The binder, a nanobody, covered the edge of a β-sheet and parts of the neighboring helices on the sensor histidine kinase YehU from Eubacteriales. This surface combined an exposed stretch of backbone, a small hydrophobic patch and scattered charges.

Target sequence: MLAAQAKLKDNLLKEQKMKQKLSLDLLQEQVNPHFLYNTLDNICSLAEINENETLIEVVMNLSKFYRETLSKGSFYVTIKDEISITTAYLNIMRIRYFNKFEFTISCPDYLKAYPCLKLLLQPIVENSIYHGIAQIYYTGMINIDITESENGIRFTVRDNGVGISQKRIEEIWEEQNSHFGLKNVDQRIKLYYGDQYGLKIEQNADNGCTITLEIAKEV

Starting nanobody: AVQLQASGGGFVQPGGSLRLSCAASGFTFSTYYMGWFRQAPGKEREFVSAILSSNGYTYYADSVKGRFTISRDNSKNTVYLQMNSLRAEDTATYYCAAMPSGLIFEPESYDYWGQGTQVTVSS

A model of the two together, with the target as the first chain:
């Protein structure tokens, strides 16, 4: 009895520490200081060359991104909110990369009111841009599809970038390399939705990468 | 000046076919996503189909899957909608639309709109 109680207490403490760590990681990503600094640098550059319409667009999207990311203080948003946050981010990044890539988001209306963990898409689209699209010489594409699956809701993010090797996939799943990356997203999904949910990384038959994540319909 | 000029509508019997065309000018056609929406009298504008700017990836509303085919010809700055097995429920004004990026199913994401072409399916 005492040994079983001690093991139960130890498991609860470990789970509590993991929740605390993932919460701190989320708070740091909500600030996203590298994105903020790089966007402010972009704004300054646009001002220097008198691109006022583009400058205003970047400022408005930056304001929208942080207003929606920092609002309400909950771990959960609606899928509509997650789409809005991701769209604002992608609009800024298209301008910063001189329209080097295009993007689409598709989501049926009936899914938009469902709750999801905040910032599930952010690390995935960042991965597509920085590790897939940034070094290609052709027009990049990021296609985000949100669909209902048998067990919940599926987010599929496809890019046509340089792709990802099996070795790099294995490195992603090893600990200690991730700040707020793909492994962190997988861990948050599993903690809050269950071990049957999570993130899957695949190289496309063509170039590029497909990242699929699944969550439950309900919290 | 951006222009999207939709054409190819008309009257057709159920089970028939029509091919819609949308000629575009005033923007770099090859870098824009092209879509078709439709609006019946008294109803909201609804998504029909879209085609991506490069690899030709396509999207269809469930109500038209298997019957409609979207395509594009970048050399002619034209997007097409081949409409087969037409039904009375397909009767609407069909609009083509264009955006550089955005939400495929959302009319509000599309920057440019054609004036539309009427499709009427009746026996």
């Amino acid at each position: 009895m005492l040994a079983a109680q001690a093991k139960l207490k130890d498991n609860l403490l470990k789970e509590q520490k993991m929740k605390q760590k993932l919460s701190l990681d989320l708070l740091q990503e909500q600030v996203n200081p590298h994105f903020l600094y790089n966007t402010l640098d972009n704004i300054c550059s646009l001002a220097e060359i008198n691109e006022n319409e583009t400058l205003i667009e970047v400022v408005m999207n930056l304001s929208k991104f942080y207003r929606e990311t920092l609002s309400k203080g909950s771990f959960y948003v609606t899928i509509k909110d997650e789409i809005s946050i991701t769209t604002a981010y992608l609009n800024i990044m298209r301008i910063r990369y001189f329209n080097k890539f295009e993007f689409t988001i598709s989501c049926p209306d009936y899914l938009k009111a469902y709750p999801c963990l905040k910032l599930l898409l952010q690390p995935i689209v960042e991965n597509s841009i920085y590790h897939g699209i940034a070094q290609i010489y052709y027009t990049g594409m990021i296609n985000i599809d949100i669909t209902e699956s048998e067990n919940g809701i599926r987010f599929t993010v496809r890019d046509n970038g340089v792709g990802i090797s099996q070795k790099r996939i294995e490195e992603i799943w090893e600990e200690q390399n991730s700040h707020f990356g793909l492994k962190n997203v997988d861990q948050r999904i599993k903690l809050y939705y269950g071990d049957q949910y999570g993130l899957k990384i695949e190289q496309n038959a063509d170039n590029g990468c497909t990242i699929t994540l699944e969550i439950a319909k309900e919290v | 000046a951006v222009q999207l000029q939709a054409s190819g509508g008309g009257f057709v019997q159920p089970g028939g076919s029509l091919r819609l065309s949308c000629a575009a000018s005033g923007f770099t056609f090859s870098t824009y996503y092209m879509g078709w929406f439709r609006q019946a009298p008294g109803k909201e504008r609804e998504f029909v189909s879209a085609i991506l700017s490069s690899n030709g990836y396509t999207y269809y509303a469930d109500s038209v899957k298997g019957r409609f085919t979207i395509s594009r010809d970048n050399s002619k700055n034209t997007v097409y909608l081949q409409m087969n097995s037409l039904r009375a429920e397909d009767t609407a004004t069909y609009y083509c639309a264009a955006m550089p990026s955005g939400l495929i199913f959302e009319p509000e994401s599309y920057d440019y709109w054609g004036q539309g072409t009427q499709v009427t399916v009746s026996s």

All structures and binding effects here were computed, not measured. Numbering ran sequentially along each chain rather than by an antibody scheme. Each mutant was built on the best variant so far, called the working design.

The first mutation, L103V, shortened a CDR3 leucine that rested on the target's Ile83 and Ile105. Per the model, binding fell relative to the start. The mutant could not be placed reliably, but valine probably lacked the reach to fill this hydrophobic patch.

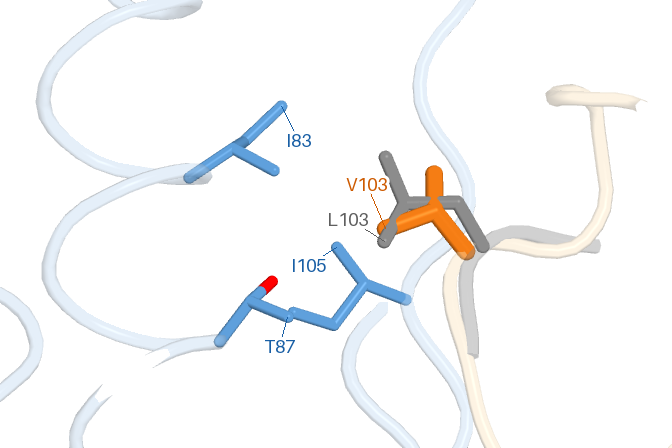
L103V is shown with the old side chain in gray, the new one in orange, and target residues Ile83, Thr87 and Ile105 in blue. In every panel, a dashed line is a polar contact in that particular model; the discussion ignores those that don't recur across predictions.

G102R replaced a CDR3 glycine whose backbone hydrogen-bonded to the backbone of the target's Phe103 and Ile105. Predicted binding trailed that of the working design by a wide margin. No trustworthy complex emerged, and such close backbone pairing likely left little room for a side chain.

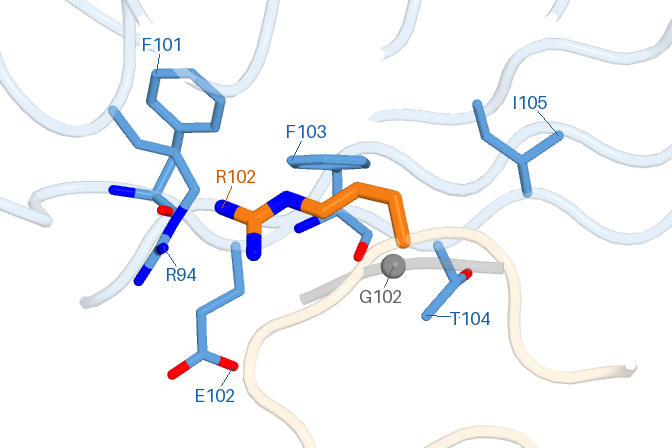
G102R is overlaid on the earlier pose, beside target residues Arg94 and Phe101 through Ile105.

Y33R+L103V paired the shortening of Leu103 with a change to CDR1, where Tyr33 lay against the target's Glu102, Phe103, Thr104 and Met141. The pair was expected to weaken binding greatly, and its placement was uncertain. Since L103V alone had cost less, the arginine probably added a penalty.

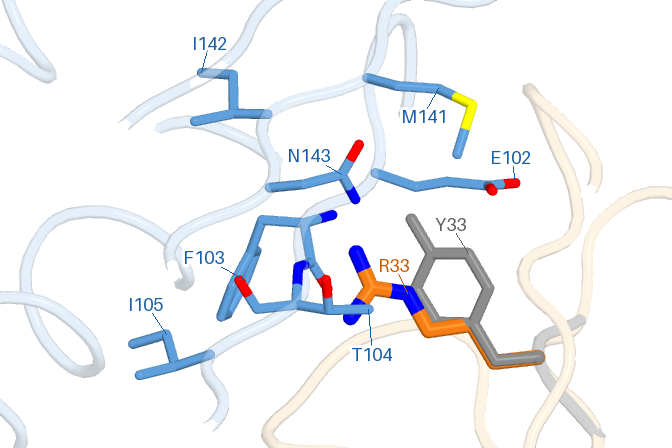
Y33R is overlaid on the earlier pose, near target residues Glu102, Phe103, Thr104 and Met141.

P100K changed a CDR3 proline that only grazed the target's Arg94 and Glu102. Modeled binding rose, and this mutant became the working design. The lysine lay along Glu102 and formed a salt bridge with it, plausibly outweighing a lost contact between the binder's Tyr33 and the target's Phe103.

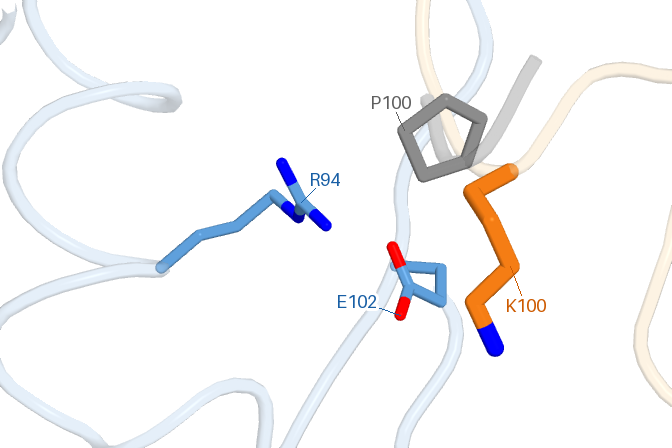
P100K is shown with target residues Arg94 and Glu102.

E106Y removed a CDR3 glutamate that formed a salt bridge with the target's Lys112 but also sat near the like-charged Asp109. Computed binding fell far behind that of the working design, with no dependable pose. The attraction to Lys112 apparently mattered more than any repulsion from Asp109, although the ring's bulk may also have hurt.

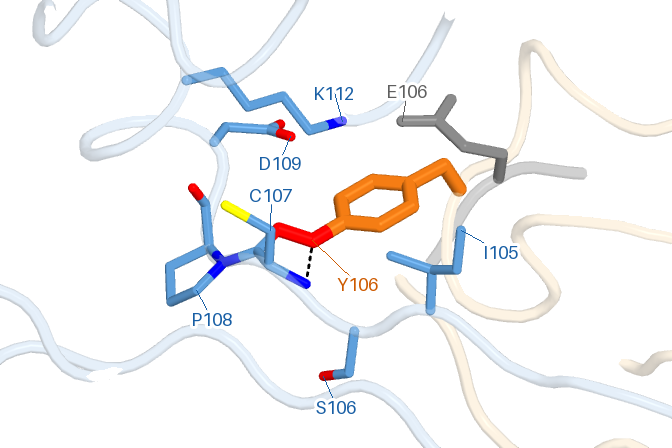
E106Y is shown near target residues Pro108, Asp109 and Lys112.

L52I+S101T altered Leu52 in CDR2, which brushed the target's Thr104 and Asn143, and Ser101 in CDR3, which hydrogen-bonded to the target's Arg94, Glu102 and Phe103 backbone. Together they were predicted to weaken binding. Ile52 stayed peripheral, while Thr101 kept only the hydrogen bond to Phe103. The binder's Lys100 also lost its salt bridge, and its Asn55 lost a hydrogen bond to the target's Asn143. Threonine's extra methyl may have disturbed the polar network, though neither mutation was tested alone.

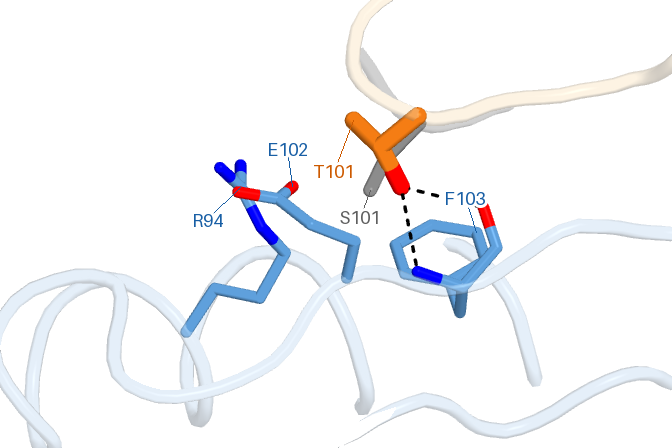
S101T is shown with target residues Arg94, Glu102 and Phe103.

I104E replaced a CDR3 isoleucine that covered the target's Thr104 and Ser106 and paired with the backbone of Ile105. In the model, binding dropped sharply. No clear arrangement was found, but a carboxylate pressed against the sheet would likely have shed water without gaining a charged partner.

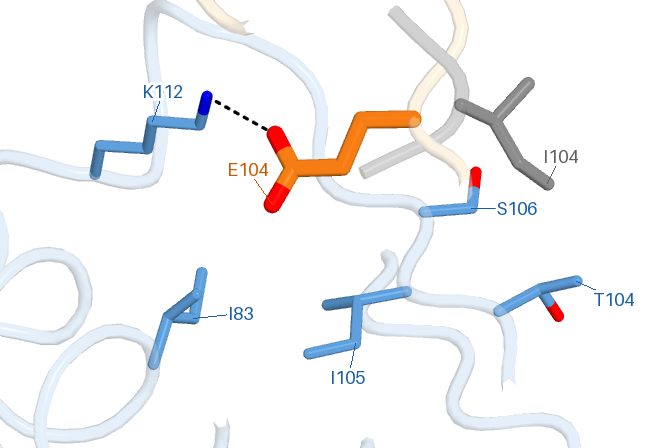
I104E is shown beside target residues Thr104, Ile105 and Ser106.

Y57K exchanged a CDR2 tyrosine that leaned on and hydrogen-bonded to the target's Arg158. Predicted binding resembled that of the working design, which stayed unchanged. The lysine formed a salt bridge with the target's Asp145, while the Arg158 contacts and the binder's Asn55 hydrogen bond disappeared. Gains and losses seemed to cancel.

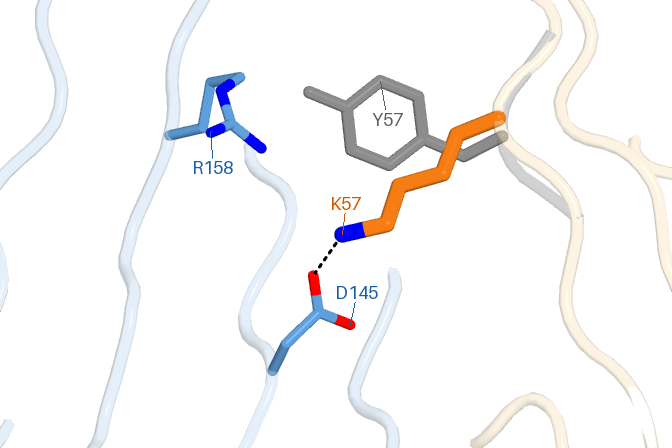
Y57K is shown with target residues Asp145 and Arg158.

Y59N+L103I changed Tyr59 in CDR2, which touched the target's Ser106 and hydrogen-bonded to Asp145, along with the leucine on the hydrophobic patch. The pair was expected to make binding much weaker, and it gave no reliable structure. Loss of the long aromatic side chain, isoleucine's different branching, or both could have been responsible.

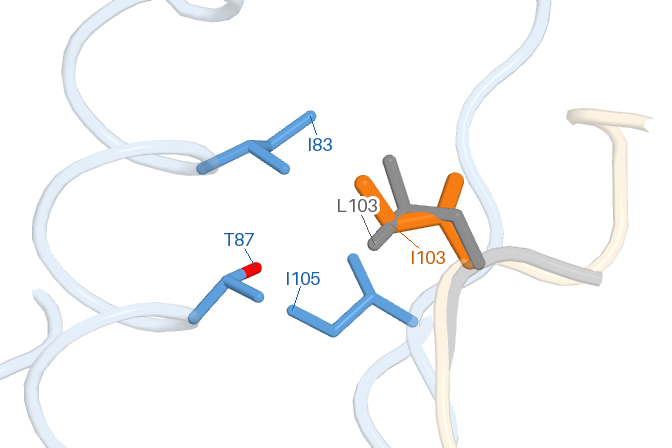
L103I is shown with target residues Ile83, Thr87 and Ile105.

S54N+F105E replaced a CDR2 serine that scarcely reached the target's Met141 and a CDR3 phenylalanine lying across the target's Ser106, Cys107 and Pro108. Modeled binding improved, and both mutations entered the working design. Asn54 settled on Met141 and hydrogen-bonded to the target's Asn143 in place of the binder's Asn55, while Glu105 hydrogen-bonded to Ser106 and the Cys107 backbone. The binder's Leu103 also gained contact with the target's Thr87, though Lys100 lost its salt bridge. The new polar contacts probably helped, but the credit could not be divided.

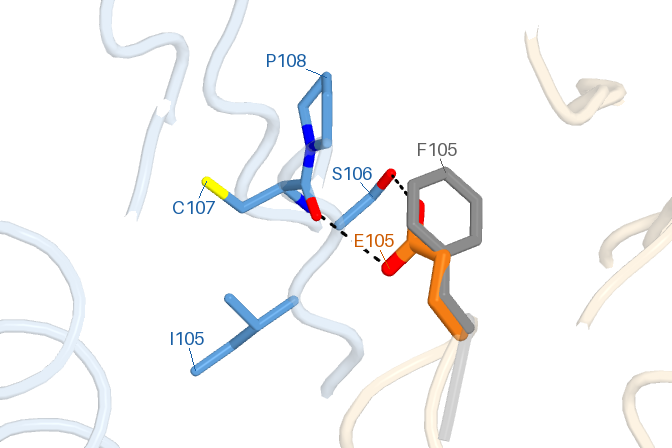
F105E is shown beside target residues Ser106, Cys107 and Pro108.

S101M+G102P changed both the serine bonded to the target's Arg94, Glu102 and Phe103 and the glycine paired with the sheet edge. Computed binding lagged far behind that of the working design, with no credible pose. Methionine lacks serine's hydroxyl and proline has no backbone NH, so either could have broken hydrogen bonds.

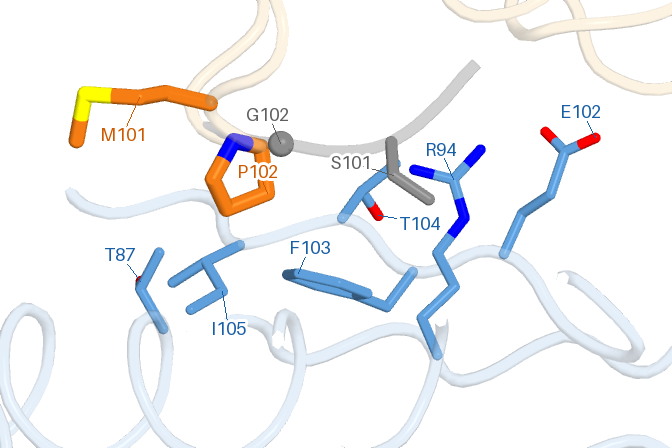
S101M+G102P is shown with target residues Arg94 and Glu102 through Ile105.

L103V+I104H altered the leucine on the target's Ile83, Thr87 and Ile105 and the isoleucine over its Thr104 and Ser106. The predicted result was much weaker binding. Val103 reached only Ile105, and His104 kept the backbone pairing and hydrogen-bonded to Ser106 but left Thr104. Reduced nonpolar packing likely outweighed the gains, which included a restored salt bridge from the binder's Lys100.

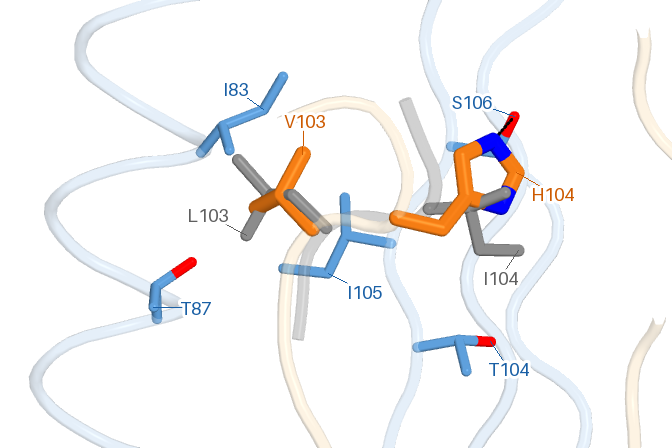
L103V+I104H is shown with target residues Ile83, Thr87, Thr104, Ile105 and Ser106.

S101A removed the hydroxyl from the serine bonded to the target's Arg94, Glu102 and Phe103 backbone. Per the model, binding declined. Alanine still touched Arg94 and Phe103 but made none of those hydrogen bonds. They appeared to be worth more than the salt bridge regained by the binder's Lys100.

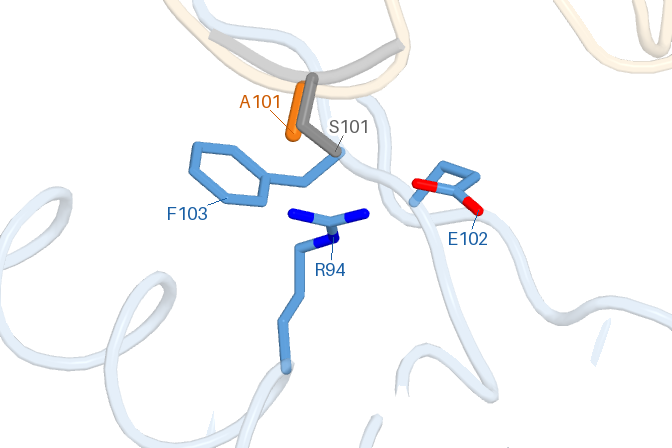
S101A is shown with target residues Arg94, Glu102 and Phe103.

N54D+L103F changed the asparagine at the target's Met141 and Asn143 and the leucine on the hydrophobic patch. Predicted binding fell short of the working design's. The phenylalanine kept leucine's partners, but Asp54 lost the bond to Asn143, and the binder's Glu105 lost its bond to the target's Cys107. These losses may have explained the decline, despite the return of the Lys100 salt bridge.

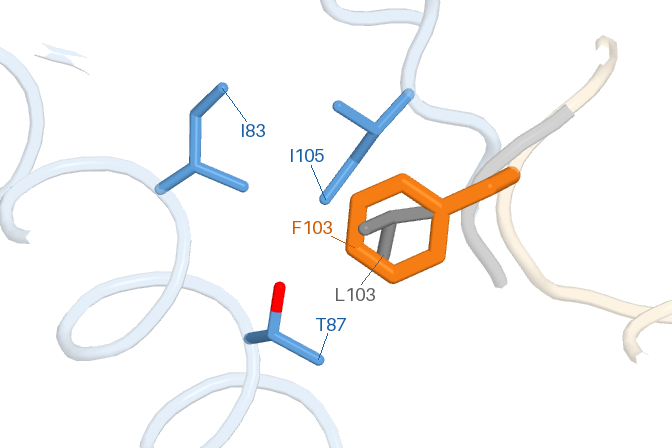
L103F is shown with target residues Ile83, Thr87 and Ile105.

Y33N+Y57K replaced Tyr33, which rested on the target's Thr104 and Met141, and Tyr57, by then only skimming the target's Asp145 and Arg158. The pair was predicted to make binding much tighter and was carried into the working design. Lys57 formed a salt bridge with Asp145, while Asn33 hardly reached Thor104. Y57K alone had been neutral in an earlier background, so the gain may have depended on Y33N or on the intervening mutations. The contacts did not explain its size.

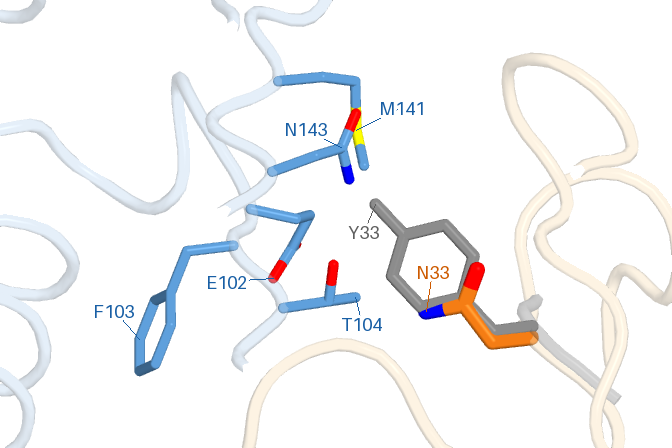
Y33N is shown near target residues Glu102, Thr104, Met141 and Asn143.

G102R+I104M changed the glycine paired with the target's Phe103 and Ile105 and the isoleucine covering its Thr104 and Ser106. Modeled binding fell steeply, and the nanobody had no well-defined position. G102R had done similar damage alone, so it was probably sufficient here, leaving methionine's effect unknown.

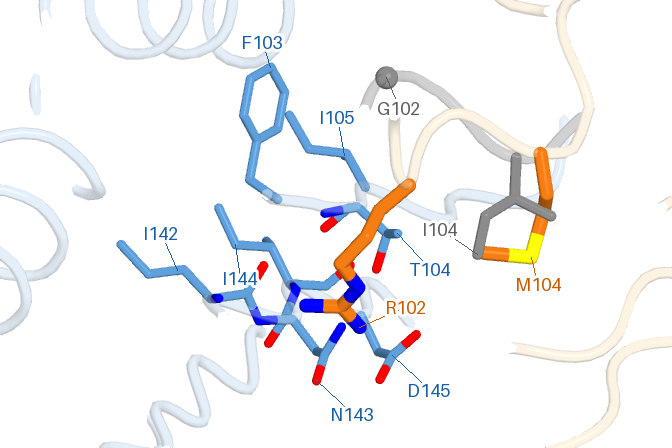
G102R+I104M is overlaid on the earlier pose, near target residues Phe103 through Ile105 and Ile142 through Asp145.

Y59N+G102T altered the tyrosine on the target's Ser106 and Asp145 together with the same glycine. Predicted binding trailed the working design's by a large margin, without a reliable complex. A branched side chain may have crowded the paired backbones, but the loss of tyrosine could also have contributed.

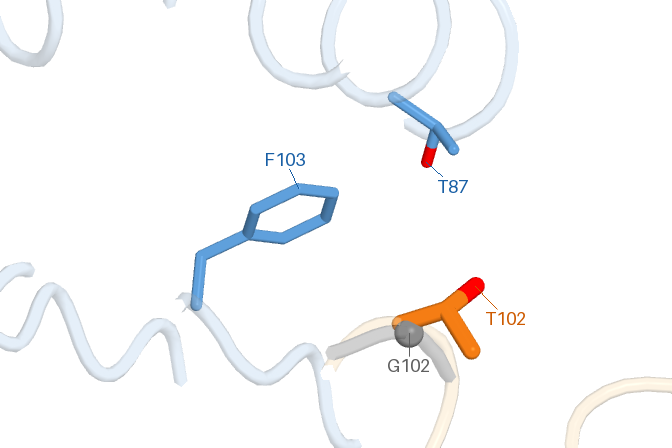
G102T is shown with target residues Thr87 and Phe103.

The best design overall carried Y33N+S54N+Y57K+P100K+F105E. Its interface was modeled with confidence, and its predicted binding far exceeded that of the start.

Final nanobody: AVQLQASGGGFVQPGGSLRLSCAASGFTFSTYNMGWFRQAPGKEREFVSAILSNNGKTYYADSVKGRFTISRDNSKNTVYLQMNSLRAEDTATYYCAAMKSGLIEEPESYDYWGQGTQVTVSS

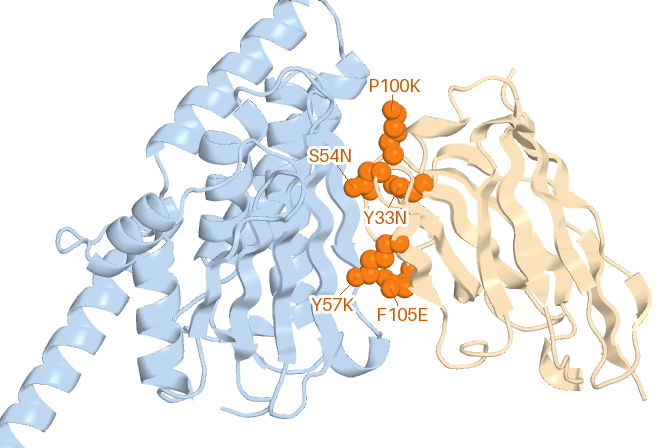
The final complex is shown with the target in pale blue, the binder in pale orange and the side chains that differ from the start as orange spheres.

The predictions favored a binder whose CDR3 paired with the target's sheet edge. That loop did best with a small hydroxyl-bearing residue at 101, glycine at 102, leucine at 103 to fill the hydrophobic patch, and nonpolar isoleucine at 104. On either side, they favored lysine at 100 against the target's Glu102, a hydrogen-bonding glutamate at 105, and glutamate at 106 facing the target's Lys112. In CDR2, the preferred set was Asn54 at the target's Asn143, with Lys57 and Tyr59 at its Asp145, accompanied by Asn33 in CDR1. Support for positions 33, 54, 57, 59 and 105 came only from paired mutations. The predictions argued against replacing the binder's Gly102, shortening Leu103, putting an acid at 104, or giving up the polar contacts of Ser101 and Glu106.